# A nanobody against an Enterobacterales alpha/beta hydrolase

Target sequence: MTTTFIIVPGYTNSGPEHWQSFLERKYANVIRVIQDNWDSPNHHLWVKRLNETIENTIGDIILIGHSCGAVTVAQWAACSENRRVKAAILVAPADVDSELALDELHQQRPLSTEKLSIPSLLICSDNDEHLSYTRAHELASKWGSEIIVIEGGGHLHTAAGYGEWLEGENLIINFTGQQFIKDEM

Starting nanobody, numbered sequentially like the target: QVQLVESGGGSVQAGGSLRLSCAASGSISSIKTVGWFRQAPGKEREGVAALTSFGGGTYYANSVKGRFTVSLDNAKNTVYLQMNSLKPEDTALYYCAAHTYIIIGGLNPNLYDYWGQGTQVTVSA

This is the structural model for those sequences.
Amino acid sequence: MTTTFIIVPGYTNSGPEHWQSFLERKYANVIRVIQDNWDSPNHHLWVKRLNETIENTIGDIILIGHSCGAVTVAQWAACSENRRVKAAILVAPADVDSELALDELHQQRPLSTEKLSIPSLLICSDNDEHLSYTRAHELASKWGSEIIVIEGGGHLHTAAGYGEWLEGENLIINFTGQQFIKDEM
Amino acid sequence: QVQLVESGGGSVQAGGSLRLSCAASGSISSIKTVGWFRQAPGKEREGVAALTSFGGGTYYANSVKGRFTVSLDNAKNTVYLQMNSLKPEDTALYYCAAHTYIIIGGLNPNLYDYWGQGTQVTVSA
């Protein structure tokens, strides 16, 4: 039975040069959560769509969230149980509770601090404008996540240089023990 | 509680080689990343090389790539820095440092919690 990786993009979706979009194009077992409005990260609506995507997916699932998408994954895990979701990868979660958070992100508040019921890996950087190093450490502790720090990674998005992110693929494989399946003929 | 002790420093002529050792003791099972740093007189401490337990990743400053190699001897709980083709610019007090997180890159000294006392390396022209 093949494991499905569900990528969960953040505010404004992940464009074609984002590492999540590279995963989706490269691998047959990667799918994307599709939100109705990428400019409006509503707490309830985004969690609901994630849950629908999980329910419509057959087999075991790994969640891979970025920024506001990582926030949605944590919020889903706080109020949902699904035995098929085996792990979560939380990349550069946006600190939506911060005074520095964009006004559009306020509708995703409050950021969940409940311990996650599944194994999780928080990948952060030491210089993310949207998530302080101190806050990342606090969230990992509260969520019960393992943590990896990427020196100089910024927000770990396209503008920070994170397109085809081969190291990130290896981080996910090593943590989950699950393989991506190439989409080739 | 992690203790780190550097050794292997000394004086050598340009073009020569030295191998530094960083012996770890105490609560060493929690260490995920080890880095080598150096500080020349009047300069800021800078990253030289790092090794993380995650995937055996190694990282090097551009100024030492191809000349320095970091390695681990698990049996001795010791990290080595092999320094070849030494230059006068490599003269510095060399430190090892450790952290309980996996750090990708690992050349930023501000990310490290545990530090050794340092060993002097002097390279003469």
């Amino acid at each position: 039975m093949t494991t499905t990786f569900i990528i969960v993009p953040g505010y404004t979706n992940s464009g074609p040069e984002h590492w999540q979009s590279f995963l989706e194009r490269k691998y047959a077992n990667v799918i994307r959560v599709i939100q109705d409005n990428w400019d409006s990260p509503n707490h309830h609506l985004w969690v609901k769509r994630l849950n629908e995507t999980i329910e419509n997916t057959i087999g075991d699932i790994i969640l891979i969230g970025h920024s506001c998408g990582a926030v949605t994954v944590a919020q889903w895990a706080a109020c949902s149980e699904n035995r098929r979701v085996k792990a979560a990868i939380l990349v550069a979660p946006a600190d939506v509770d911060s005074e520095l958070a964009l006004d559009e992100l306020h509708q995703q508040r409050p950021l969940s601090t409940e311990k996650l019921s599944i194994p999780s890996l928080l990948i952060c950087s030491d210089n993310d404008e949207h998530l302080s190093y101190t806050r990342a450490h606090e969230l990992a502790s509260k969520w019960g996540s393992e943590i990896i720090v990427i020196e100089g990674g910024g927000h770990l998005h396209t503008a920070a240089g994170y397109g085809e992110w081969l190291e990130g693929e290896n981080l996910i494989i090593n943590f989950t023990g699950q393989q991506f399946i190439k989409d080739e003929m | 509680q992690v203790q780190l002790v550097e050794s292997g420093g000394g004086s050598v002529q340009a073009g020569g080689s030295l191998r530094l050792s960083c012996a770890a003791s105490g609560s060493i099972s929690s260490i995920k990343t080890v880095g080598w740093f150096r500080q020349a007189p009047g300069k800021e401490r800078e990253g030289v090389a790092a090794l993380t337990s995650f995937g055996g990743g190694t990282y090097y400053a551009n100024s030492v790539k191809g000349r320095f190699t970091v390695s681990l001897d698990n049996a001795k709980n010791t990290v080595y820095l092999q320094m070849n083709s030494l230059k006068p610019e490599d003269t510095a007090l060399y430190y090892c440092a450790a952290h309980t997180y996996i750090i990708i890159g690992g050349l930023n000294p501000n990310l490290y919690d545990y530090w050794g006392q340092g060993t002097q390396v002097t390279v003469s022209a």

All structures and shifts in binding described here were predicted by computer, not measured.

## CDR3 and the target's strand

The first trial put histidine in place of Gly105, a CDR3 residue that only grazed the target's Glu151. Predicted affinity was essentially unchanged. The histidine hydrogen-bonded to the target's Glu167, perhaps gaining little over the water it displaced. The starting design remained the template, the best design so far and the basis for the next trial.

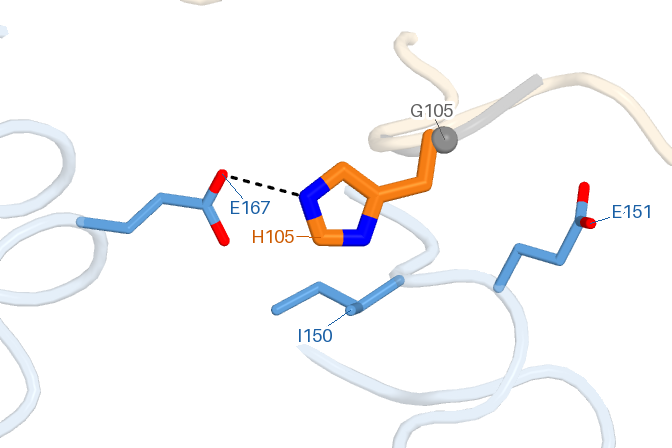
Histidine (orange) in place of Gly105 (gray), with the target's Ile150, Glu151 and Glu167 (blue). Dashes in these pictures mark polar contacts in a single prediction; the discussion ignores those that don't recur across predictions.

The second trial combined tryptophan in place of Tyr101, tryptophan in place of Ile104 and valine in place of Gly106. Tyr101 had lain against the target's Tyr133, His137 and Ile147, hydrogen-bonding to His137. Ile104 had rested on the target's Ile148 and Ile150 and paired its backbone with Val149 and Glu151, while Gly106 made a backbone hydrogen bond to Glu151. Predicted affinity fell steeply, and no reliable binding arrangement emerged. Added bulk may have crowded the strand, but no single mutation could be blamed.

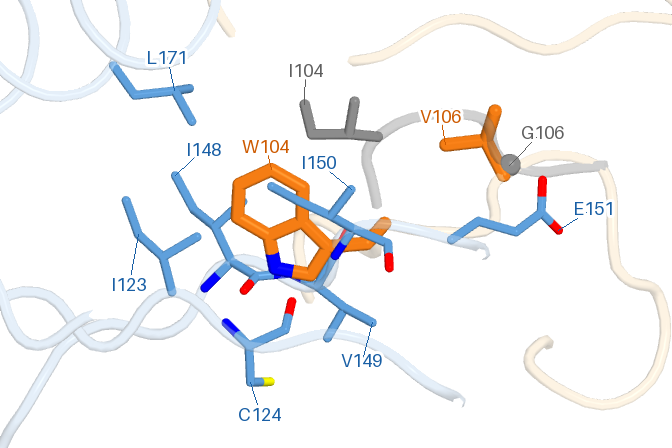
Tryptophan at 104 and valine at 106, overlaid on the template's pose near the target's Ile148 to Glu151.

Next came valine alone in place of Tyr101, the ring beside the target's Tyr133, His137 and Ile147. The predicted effect was positive, and this became the template. Valine kept only the Ile147 contact. Its branched side chain favors extended backbone, which may have mattered more beside a target strand than the lost hydrogen bond.

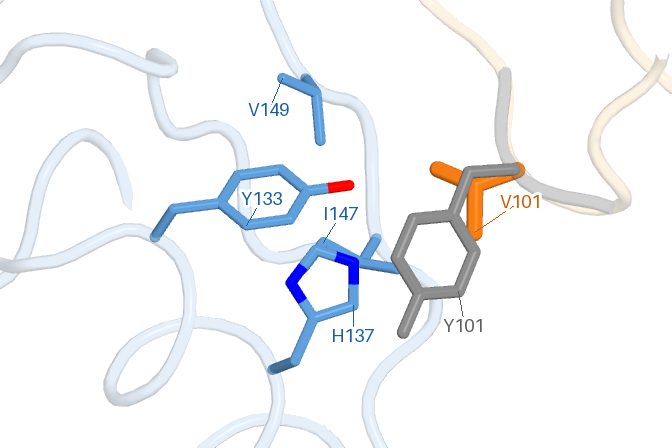
Valine in place of Tyr101, with the target's Tyr133, His137, Ile147 and Val149.

## CDR2, the helix and the interface edges

The fourth trial introduced leucine in place of Gly55, a CDR2 residue with no lasting target contact. Predicted affinity rose, and the leucine was carried forward. Both it and neighboring Phe54 now touched the target's Asn170, suggesting that the larger side chain helped cover the helix there.

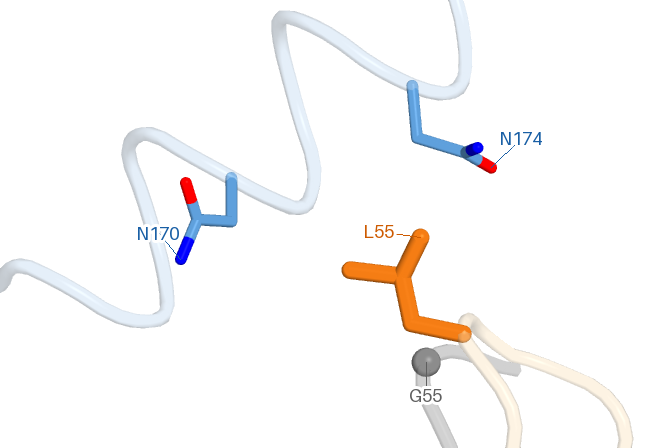
Leucine in place of Gly55, with the target's Asn170 and Asn174.

The fifth trial put phenylalanine in place of that Leu55, threonine in place of His99 and tyrosine in place of Asn108. In CDR3, His99 had brushed the target's Tyr133, while Asn108 had hydrogen-bonded to Asp126 and met Glu151 through both close contact and a backbone hydrogen bond. The predicted effect was positive, and all three mutations entered the template.

Phe55 lay against the target's Leu171 and Asn174, and Thr99 made no persistent contact. Tyr108 covered the target's Asp126 and Glu151, keeping the backbone bond but not the bond to Asp126. Phe54 left the target's Asn170 and touched Ile148, while Val101 shifted from Ile147 to Val149. The broad rings plausibly buried more surface, although the mutations' separate contributions were unknown.

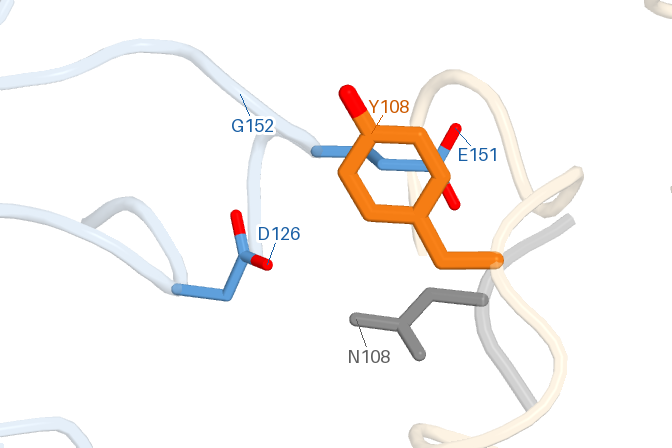
Tyrosine in place of Asn108, with the target's Asp126, Glu151 and Gly152.

The sixth trial placed arginine in place of Lys32, which sat in CDR1 without consistently reaching the target. Predicted affinity held level, and the template kept lysine. Arginine formed a salt bridge with the target's Glu146, but Phe54 lost touch with Asn174, so gain and loss may have canceled.

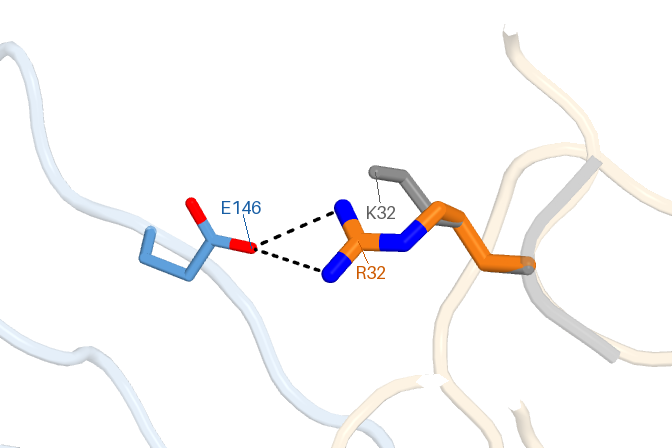
Arginine in place of Lys32, with the target's Glu146.

## The backbone around the target's Glu151

In the seventh trial, glutamate stood in place of Gly106, whose backbone hydrogen-bonded to the target's Glu151. The predicted effect was strongly negative, and the nanobody could not be placed reliably. Charge repulsion was possible, but the loop may simply have needed glycine's small size or backbone freedom.

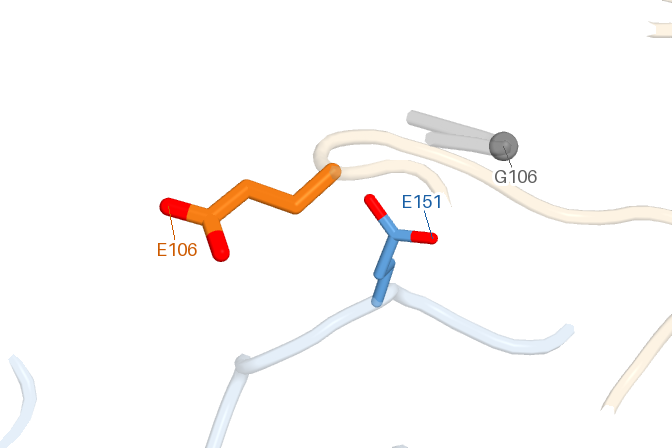
Glutamate in place of Gly106, overlaid on the template's pose beside the target's Glu151.

The eighth trial tested tyrosine in place of Ile104, which rested on the target's Ile148 and Ile150 while pairing with the strand's backbone. Predicted affinity fell sharply, leaving no trustworthy picture of the contacts. A long, rigid ring probably suited this site less well than a compact aliphatic group.

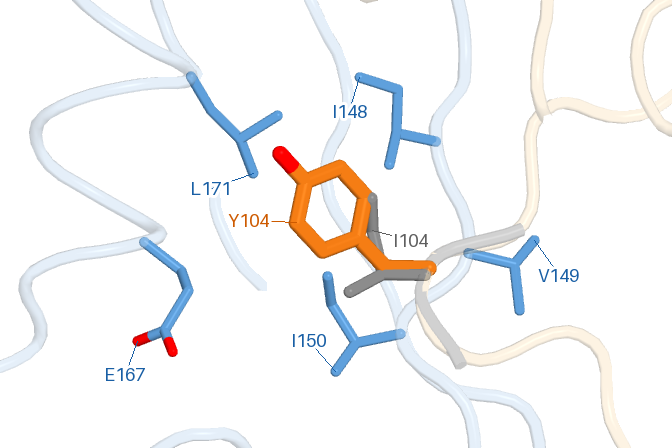
Tyrosine in place of Ile104, with the target's Ile148, Val149, Ile150, Glu167 and Leu171.

The ninth trial brought aspartate in place of Phe54, serine in place of Gly106 and proline in place of Leu111. Phe54 had covered the target's Ile148, Leu171 and Asn174, Gly106 had bonded to Glu151, and Leu111 in CDR3 had leaned on Asp126 and Tyr133. The predicted effect was severely negative, with no dependable complex. A charge on a hydrophobic patch, the loss of glycine or a proline constraint could each have contributed.

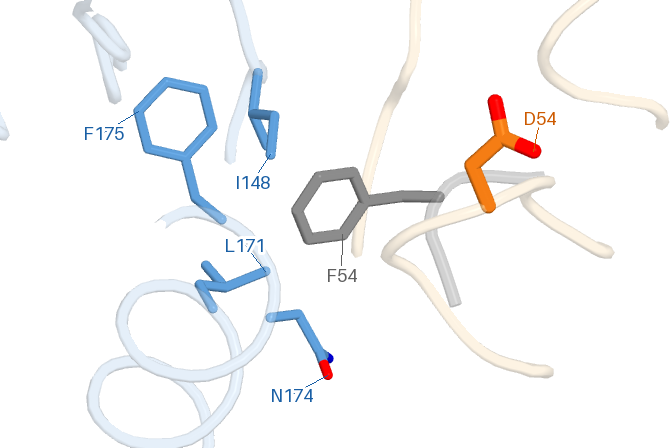
Aspartate in place of Phe54, overlaid on the template's pose with the target's Ile148, Leu171, Asn174 and Phe175.

The tenth trial joined aspartate in place of Gly56, tyrosine in place of Ile104 and proline in place of Gly105. Gly56 in CDR2 had stood clear of the target, Ile104 had lain along its strand, and Gly105 had skimmed its Glu151. Predicted affinity fell, though less than with Tyr104 alone.

Here Tyr104 preserved the backbone pairing and touched the target's Ile150 and Glu167, but not Ile148. Pro105 and Leu111 met the target's Glu151, Asp56 stayed clear, and the nanobody's Tyr59 lost its hydrogen bond to Glu167. The accompanying mutations may have helped accommodate the ring, which still seemed to displace useful contacts.

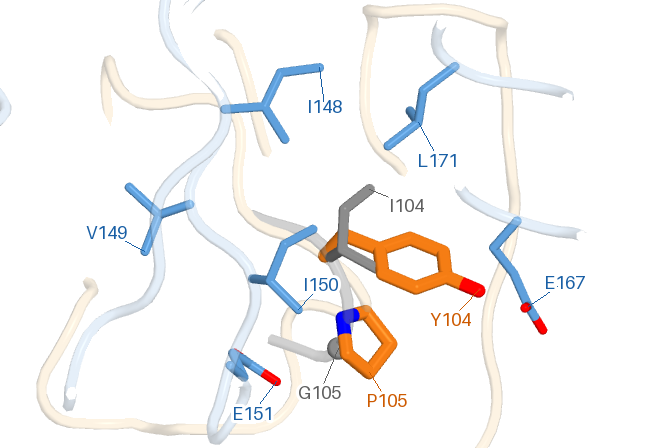
Tyrosine at 104 and proline at 105, with the target's Ile148 to Glu151, Glu167 and Leu171.

## Along the CDR3 loop

The eleventh trial set proline in place of Thr100, which had no regular contact with the target. The predicted effect was neutral, and threonine stayed. Proline also made no contact, and the loop apparently tolerated its rigidity here.

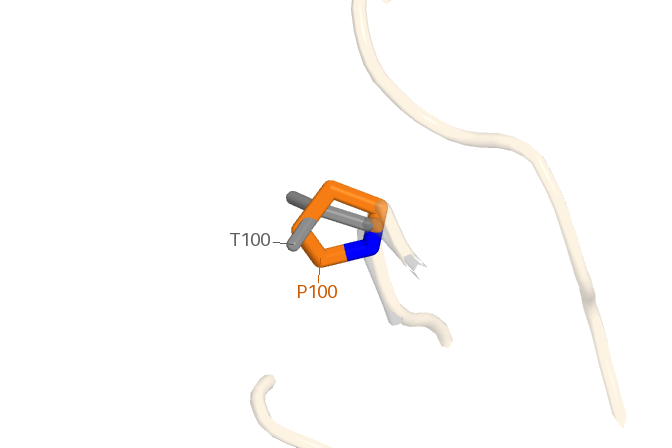
Proline in place of Thr100, with no target residue close enough to draw.

The twelfth trial used glutamine in place of Val101, which rested against the target's Val149. Predicted affinity fell. Glutamine hydrogen-bonded to the target's Tyr133 and His137 but gave up Val149. Like the original tyrosine, it suggested that polar bonds to this helix were worth less than a compact hydrophobic fit against the strand.

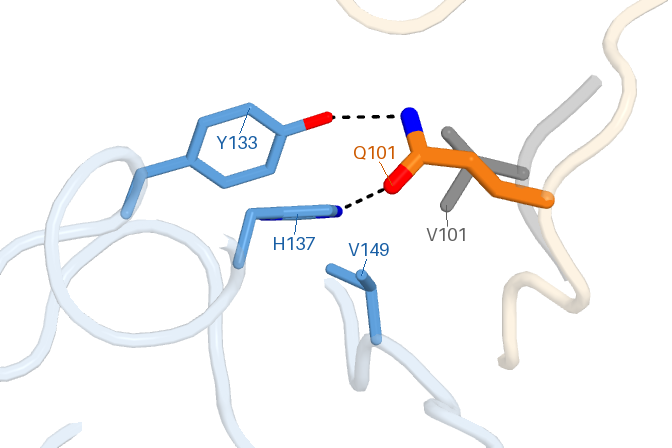
Glutamine in place of Val101, with the target's Tyr133, His137 and Val149.

The thirteenth trial had valine in place of Ile104, the residue over the target's Ile148 and Ile150. Predicted affinity scarcely moved, and isoleucine was retained. Valine maintained the backbone pairing and touched the target's Ile150, Glu167 and Leu171. Either branched aliphatic side chain evidently fitted.

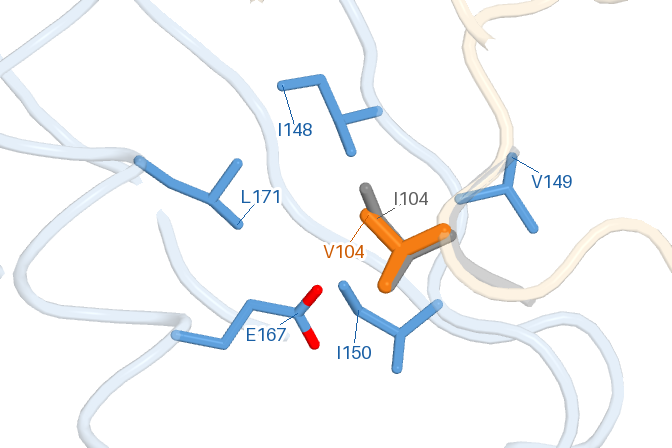
Valine in place of Ile104, with the target's Ile148, Val149, Ile150, Glu167 and Leu171.

The fourteenth trial tried tyrosine in place of Gly106, again at the backbone bond to the target's Glu151. The predicted effect was strongly negative, and no credible binding mode was found. Since an uncharged replacement fared as poorly as glutamate, limited space or backbone geometry seemed a likelier cause than charge.

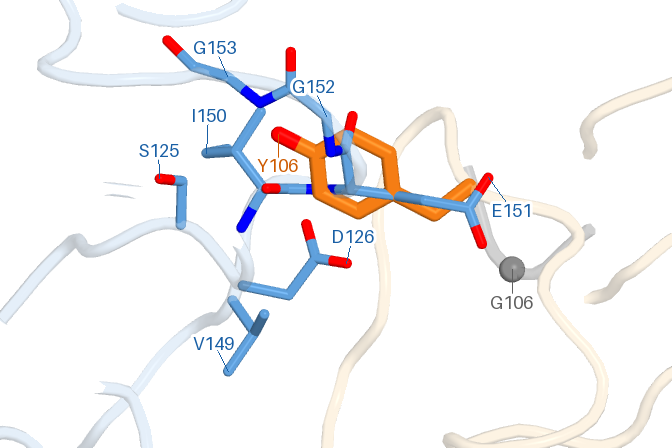
Tyrosine in place of Gly106, overlaid on the template's pose near the target's Ser125, Asp126 and Val149 to Gly153.

The fifteenth trial combined glycine in place of Phe55, tyrosine in place of Val101 and serine in place of Ile102. Phe55 had touched the target's Leu171 and Asn174, and Val101 its Val149. Ile102 had lain on the target's Ile148 and paired backbones with Val149. Predicted affinity fell steeply, and the nanobody bound differently in the model. Gly55 lost contact, Tyr101 moved to the target's Ile148, Glu167 and Leu171, and Ser102 kept only the backbone bond. Losing several hydrophobic supports together probably let the interface rearrange.

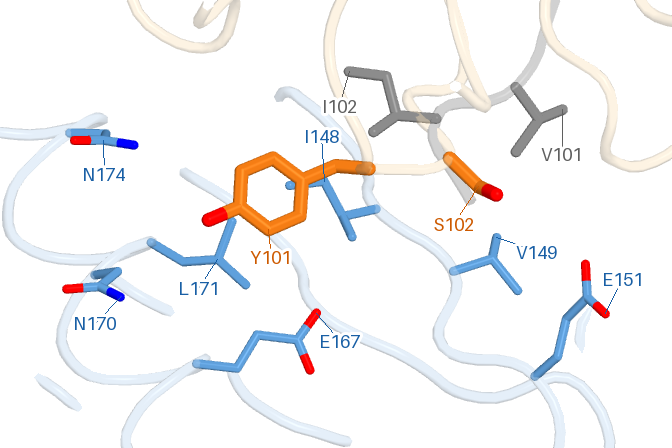
Serine at 102 and tyrosine at 101, with the target's Ile148, Val149, Glu151, Glu167, Asn170, Leu171 and Asn174.

## The resulting interface

The best design came from the fifth trial and carried Phe55, Thr99, Val101 and Tyr108. Its predicted affinity was far above that of the starting nanobody, although confidence in the modelled interface was only moderate.

Final sequence: QVQLVESGGGSVQAGGSLRLSCAASGSISSIKTVGWFRQAPGKEREGVAALTSFFGGTYYANSVKGRFTVSLDNAKNTVYLQMNSLKPEDTALYYCAATTVIIIGGLYPNLYDYWGQGTQVTVSA

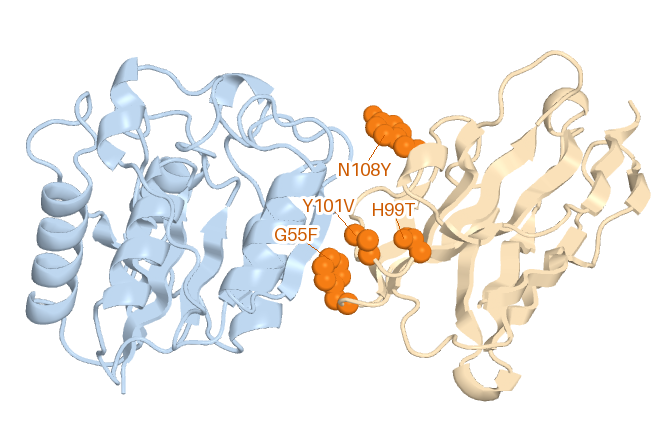
The final complex, with the target pale blue, the nanobody pale orange and the changed side chains as orange spheres.

The predictions favored a CDR3 whose backbone paired with the target's Val149 and Glu151, supported by compact hydrophobic side chains: valine at 101, isoleucine at 102, and isoleucine or valine at 104. Glycine was preferred at 106, where every variant with a replacement fared much worse. The favored design also had phenylalanines at 54 and 55 over the target's Leu171 and Asn174, Tyr59 bonded to Glu167, and Tyr108 and Leu111 around Asp126, though none of these was tested alone.

The predictions argued against aromatic bulk at 104, longer polar residues at 101 and stripping away hydrophobic cover. Extra hydrogen bonds or salt bridges brought no predicted gain by themselves, whereas a close fit along the target's strand and neighboring helix appeared to matter most.